A tyrosine on one strand of the target, an HTH LytTR-type domain-containing protein from Emticicia, meets both helices of an 87-residue minibinder. Every structure here is modelled, and every statement about binding is a prediction drawn from those models, not a measurement.

Target: MTPLKTPENNEITYLEADINYTIFHLKNGKKMVSSFTLKKYESDVQLNGFLRVHKSYLLNPDFIKNFNQIGKKATVQLTTGKILEVSRRKLTMVKNQIYLDQNKRL

Starting binder: SLAEMIEVAQEFLNALYEYYEATKILANTKRQLREAIANGAPGSKKGRRRIRDLRREIKNSHRIMAILLKLMANVTIEFKQLEAAAQ

Computed backbone of the complex, before any changes:
């Protein structure tokens, strides 16, 4: 548990699980480490709207650039260029969220 | 600028704080491993899996601590560059 400032949502592109730790991947290419697990952040009200696209990734949908699917394998490309795997169990939810996000932009 | 130097100093302090938290997690995980061994965990399949998982967590805490040390070193370099640019 840290008393220090968590990055603002608009600075966070995605969180990555690392066993008992979480890595924050920031839009400027920098990283931050947290001693809390990804599961804690999945339920964090500050990060409301972030998508659990994989057991290892909690993604900020504001940074989604492209969604790609080849057969049963799917990936999301972020505006930073990073490509994240989407787990099979999360595929329908991620597709629905991307569809809704695209329609809201219109 | 002073504002940029303050932000970089805050990044250093966050990395230092998380390094300290990682040392506490490491110590607690080592304690759990010692207790599991003392309680006979190696004598069962389930216990051997727990021991394996605890050893993996210990190795990961060391790796995380190394990452945090590198982050602190990189932030130090960035701070010195900003300081030099302010002169």
């Amino acid at each position: 548990m840290t008393p220090l400032k968590t990055p603002e949502n608009n600075e966070i592109t995605y969180l990555e699980a690392d066993i008992n730790y979480t890595i924050f991947h920031l839009k400027n290419g920098k990283k931050m480490v947290s001693s809390f697990t990804l599961k804690k952040y999945e339920s964090d009200v500050q990060l409301n709207g972030f998508l659990r696209v994989h057991k290892s990734y909690l993604l900020n949908p504001d940074f989604i650039k492209n969604f790609n699917q080849i057969g049963k394998k799917a990936t999301v490309q972020l505006t930073t260029g990073k490509i994240l795997e989407v787990s099979r169990r999360k595929l329908t939810m991620v597709k629905n969220q991307i569809y809704l996000d695209q329609n809201k932009r219109l | 600028s002073l504002a940029e130097m303050i932000e970089v100093a805050q990044e250093f302090l966050n990395a230092l704080y998380e390094y300290y938290e990682a040392t506490k997690i490491l110590a607690n995980t080592k304690r759990q491993l010692r207790e599991a061994i003392a309680n006979g965990a190696p004598g069962s399949k389930k216990g051997r899996r727990r021991i394996r998982d605890l050893r993996r967590e210990i190795k990961n805490s060391h790796r995380i601590m190394a990452i945090l040390l590198k982050l602190m070193a990189n932030v130090t370099i960035e701070f010195k560059q900003l300081e030099a640019a302010a002169q």

That tyrosine is target Y21, touched by A22 and I25 on the binder's first helix and by S61 and I64 on its second. The second helix also covers target V33 and makes polar contacts with target D18, while the first reaches target S35 and the target's N-terminal loop. Each helix offers a glutamate to target K30. This design is the current lead as we begin.

For the I25W mutant, the computed verdict is strongly detrimental. The binder's isoleucine lies against target Y21 and S35, and with tryptophan there the model cannot place the binder reliably. I suspect the indole is too large for the space, and the lead stays as it is.

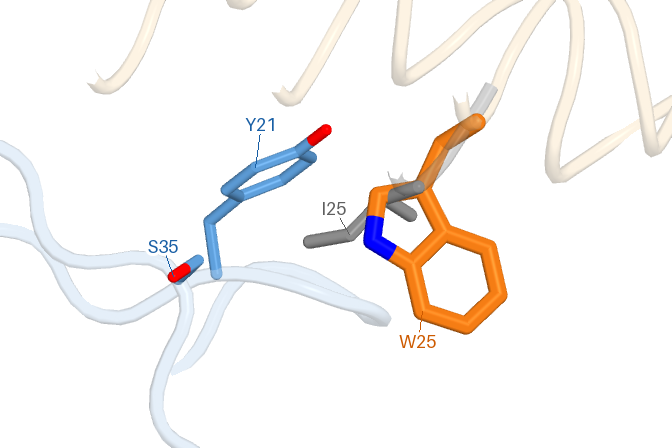
I25W beside target Y21 and S35, with the old side chain in gray, the new one in orange and target residues in blue. The close-ups each come from a single predicted structure, whose polar contacts are dashed; the discussion ignores those that don't recur across predictions.

The I25F mutant is predicted to bind the target far worse than the current lead. Phenylalanine is smaller than tryptophan and still hydrophobic, yet the docking is again uncertain. Shape seems to matter beside target Y21, where a broad benzene ring may not substitute for a compact branched chain.

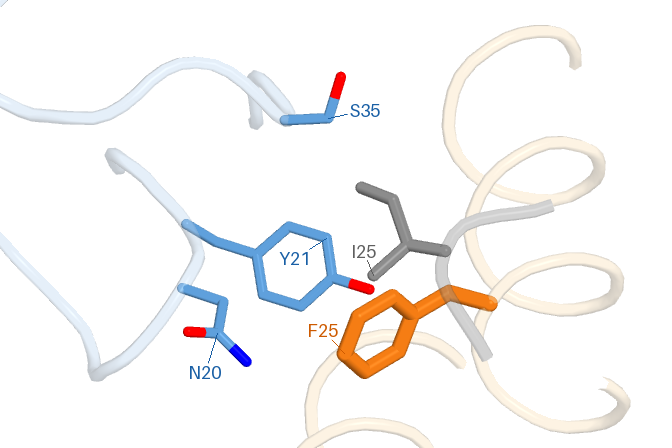
I25F with target N20, Y21 and S35.

The L68A change is expected to hurt binding badly. Binder L68, on the second helix, rests on target V33, and the alanine mutant has no dependable binding mode. A methyl group probably cannot reach far enough to bury that valine.

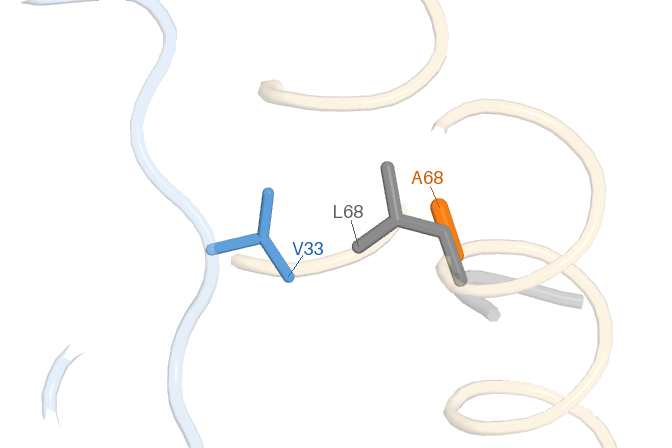
L68A opposite target V33.

I mark L68R as a much worse binder in the prediction. The leucine's contact with target V33 gives way to a complex that cannot be modelled with confidence. Arginine has ample reach, but it brings charge to a hydrophobic surface, which is presumably costly. L68 stays.

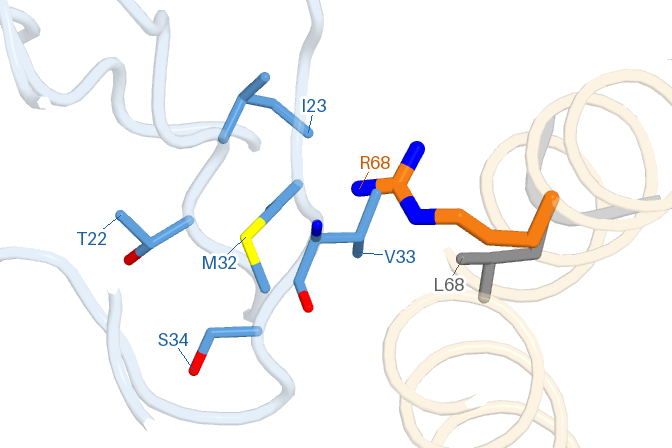
L68R, laid onto the earlier design's pose, with target T22, I23, M32, V33 and S34.

For Y17F/I25E, the predicted verdict is heavily detrimental. Binder Y17, on the first helix, lies along target M1, P3 and L4 and hydrogen-bonds to the M1 backbone. The mutant removes its hydroxyl and puts a carboxylate where I25 met target Y21 and S35. No trustworthy arrangement emerges, and I cannot divide the blame between the mutations.

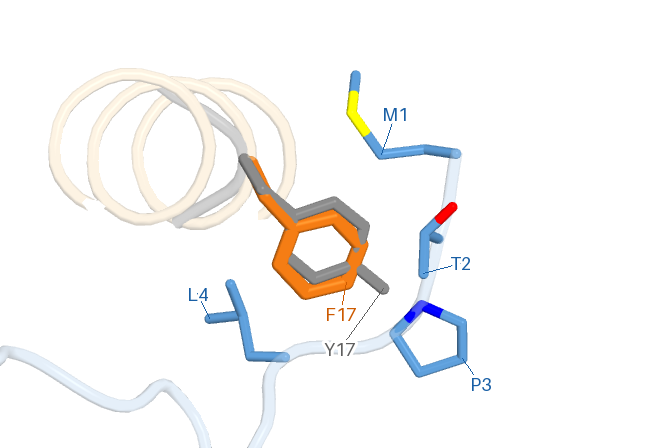
Y17F against target M1, T2, P3 and L4.

The E57A/I67L mutant is predicted to bind the target better. On the second helix, E57 leaned on target N20, whereas alanine only grazes I19 and N20. I67 had no steady partner, but leucine reaches target V33, and binder I25 picks up target N20. Fuller burial of the valine is a plausible cause, though neither mutation is tested alone. Both go into the current lead.

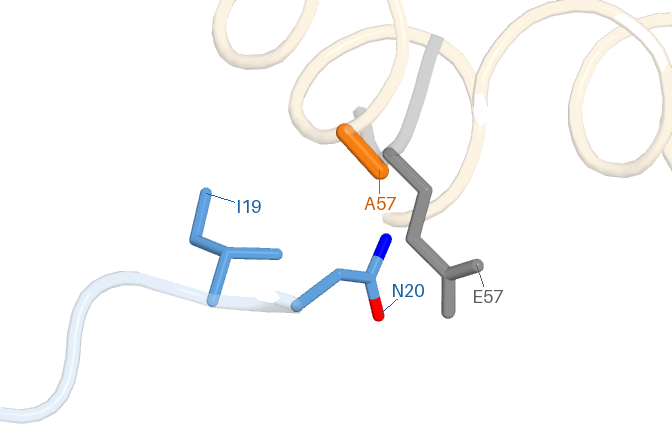
E57A near target I19 and N20.

The N14M/Y17I change is roughly neutral for predicted binding. In the current lead, N14 on the first helix only brushes target P3, L4, K5 and M32, while methionine settles against K5 and M32. Meanwhile, isoleucine gives up the contact Y17 has here with target T2. A gain and a loss may be cancelling, and neither mutation is kept.

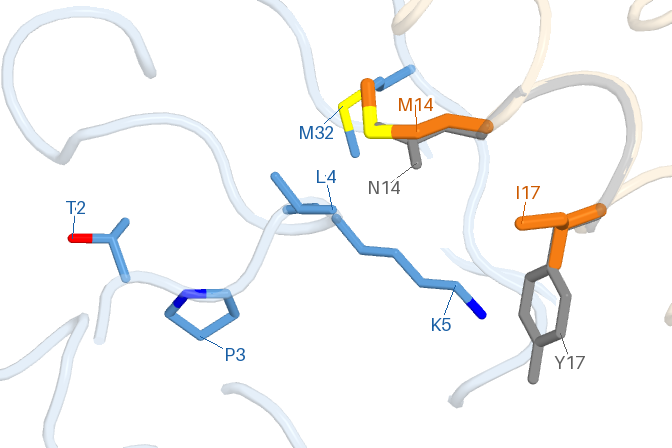
N14M/Y17I with target T2, P3, L4, K5 and M32.

E78T goes down as a worse binder, by computation. Binder E78, late in the second helix, forms a salt bridge with target K30, and the short, uncharged threonine finds no lasting contact. The charge pair appears useful, so E78 remains.

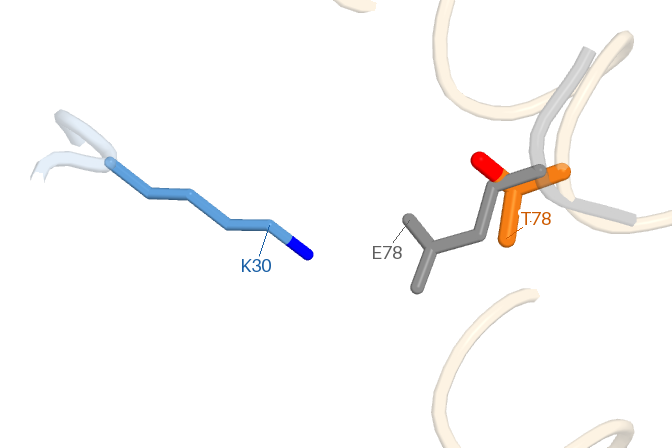
E78T and target K30.

On A22V/I25F, the modelled verdict is severely detrimental. Valine still touches target Y21, but phenylalanine only skims N20 and Y21 and no longer meets S35. Binder S61 loses its packing against target Y21, and I64 against V33, although E11 gains some against K30. I read this as extra bulk on the first helix unseating the second.

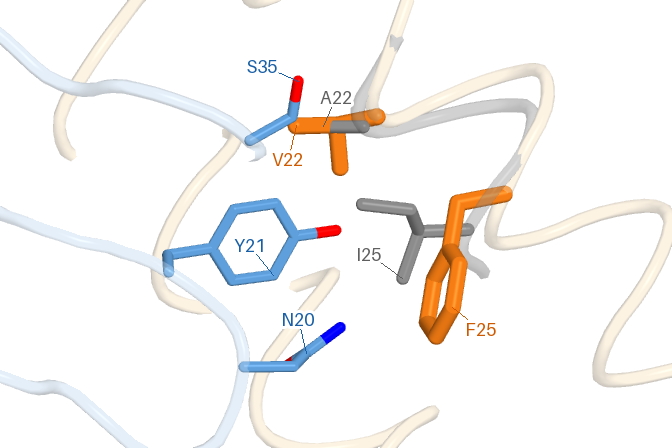
A22V/I25F around target N20, Y21 and S35.

The I25H/R56Y mutant is expected to bind about as well as the current lead. Histidine keeps the contacts with target N20, Y21 and S35 and adds a hydrogen bond to the N20 backbone, while tyrosine abandons R56's contact with target I19. Among other shifts, binder E18 trades its hydrogen bonds to target S35 for one to the V33 backbone. A small polar ring thus seems tolerable at 25, at least in this pairing, but the lead is unchanged.

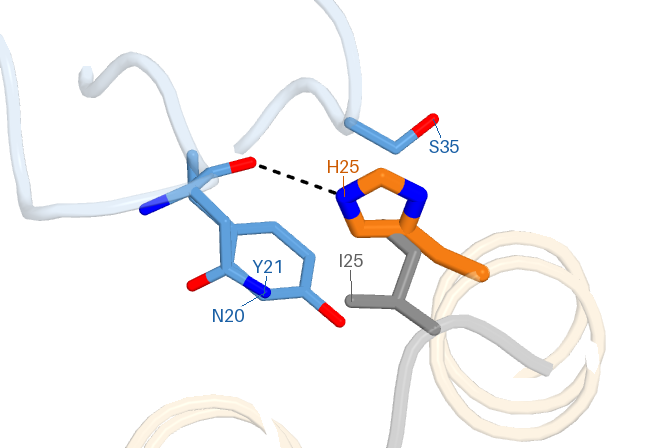
I25H with target N20, Y21 and S35.

The V75A change helps predicted binding. Neither valine nor alanine at this second-helix position holds any steady contact with the target, so the contacts do not explain the gain. Alanine's greater preference for helices is one possibility. The current lead now carries E57A/I67L/V75A.

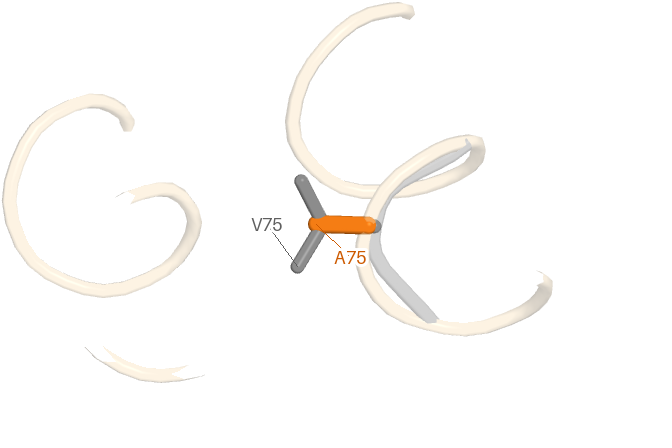
V75A, with no target residue close enough to be drawn.

I note L68S as a worse binder in the model. Serine hardly reaches target V33, which the leucine covered, and binder N60 loses a hydrogen bond to target D18. Taken with alanine and arginine, this suggests that position 68 needs both length and hydrophobicity, and leucine is retained.

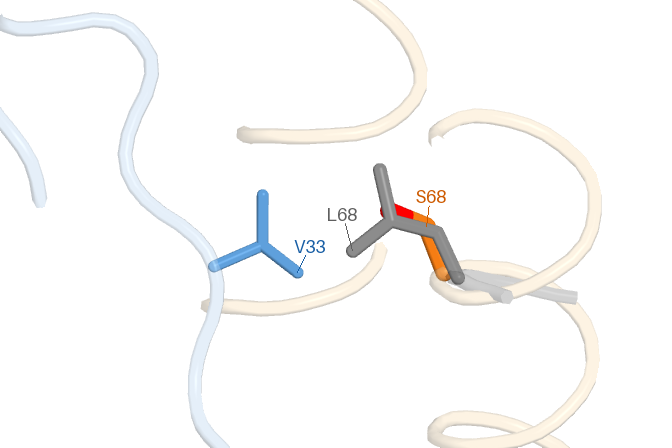
L68S facing target V33.

For I64W, the computed verdict is sharply detrimental. Binder I64 sits against target Y21 and V33; tryptophan keeps both, adds I23 and D18, and hydrogen-bonds to D18. Elsewhere, binder A57 and N60 gain hydrogen bonds to target N20, but L67 comes off V33, I25 comes off N20, and N60 loses a bond to D18. The indole apparently makes its contacts by displacing its neighbours.

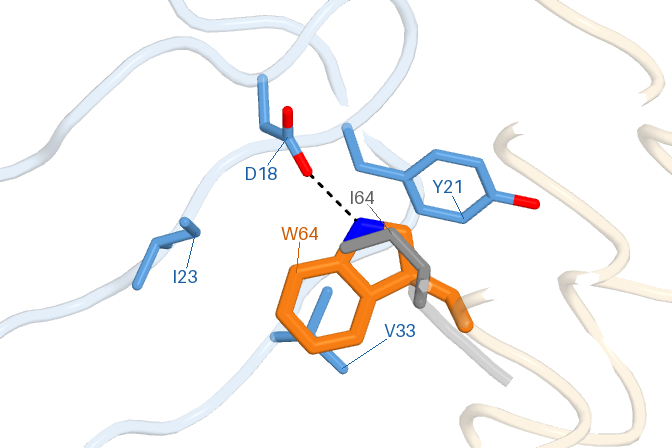
I64W among target D18, Y21, I23 and V33.

The R63G mutant is predicted to bind the target about equally well. Binder R63 forms a salt bridge with target D18, and glycine offers nothing in its place. Perhaps that bridge barely repays the cost of ordering and desolvating an arginine. The mutation is not carried forward.

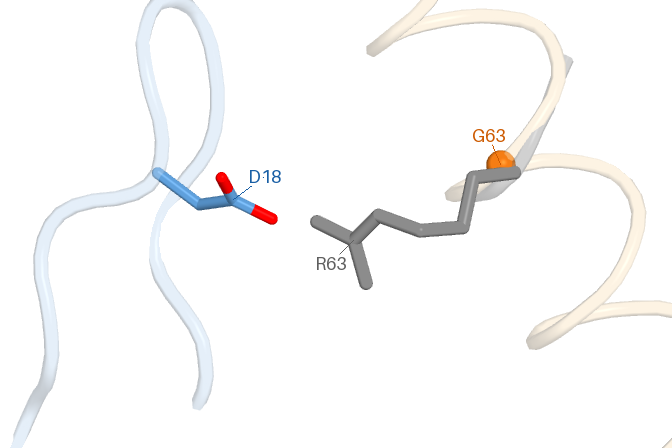
R63G beside target D18.

The N60S change is modelled as helping binding. Like the asparagine, serine on the second helix hydrogen-bonds to target D18 and its backbone, and touches I19. Binder I64 now also reaches target D18 and I23, while I25 lets go of S35 and R56 of I19. My inference is that making the same bonds with a shorter side chain lets the helix sit closer. N60S joins the current lead.

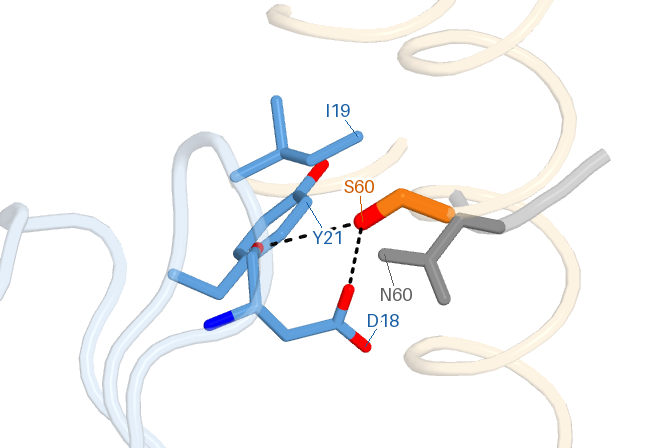
N60S with target D18, I19 and Y21.

Y17F/S61T reads as a worse binder in the prediction. Phenylalanine still touches target M1 but loses the backbone hydrogen bond and the contacts with T2 and P3. Threonine loses S61's hydrogen bond to target Y21 and scarcely meets the ring; binder A22 and I25 also come away from it. Either mutation could be responsible, and neither is kept.

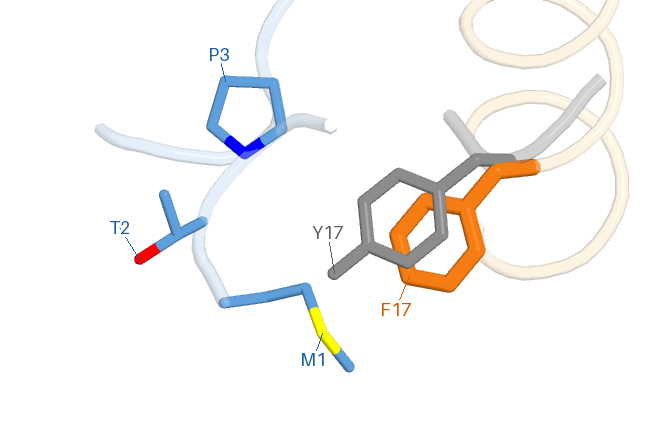
Y17F alongside target M1, T2 and P3.

The best design overall is therefore E57A/N60S/I67L/V75A, which has a confidently modelled interface and is predicted to bind far better than the start.

Final binder: SLAEMIEVAQEFLNALYEYYEATKILANTKRQLREAIANGAPGSKKGRRRIRDLRRAIKSSHRIMALLLKLMANATIEFKQLEAAAQ

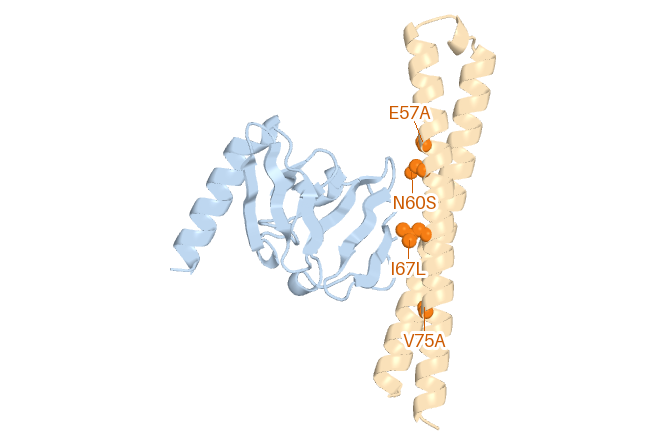
The whole final complex, with the target in pale blue, the binder in pale orange and side chains that differ from the start as orange spheres.

What the predictions favor against this target is a close-fitting aliphatic surface over its Y21, I23 and V33. On the binder, that means isoleucine at 25 and 64 and leucine at 68, with leucine at 67 favored in company with alanine at 57. Alanine is also preferred to valine at 75, away from the contacts.

Around that core, the models favor serine at binder position 60 for target D18 and glutamate at 78 for target K30, whereas the salt bridge from binder R63 looks dispensable. The best design also keeps hydrogen bonds from S61 to target Y21, Y17 to target M1 and E18 to target S35, though no mutant isolates their worth. The things to avoid, on these predictions, are phenylalanine or tryptophan at 25, tryptophan at 64, and a short or charged side chain at 68, where the binder covers target V33.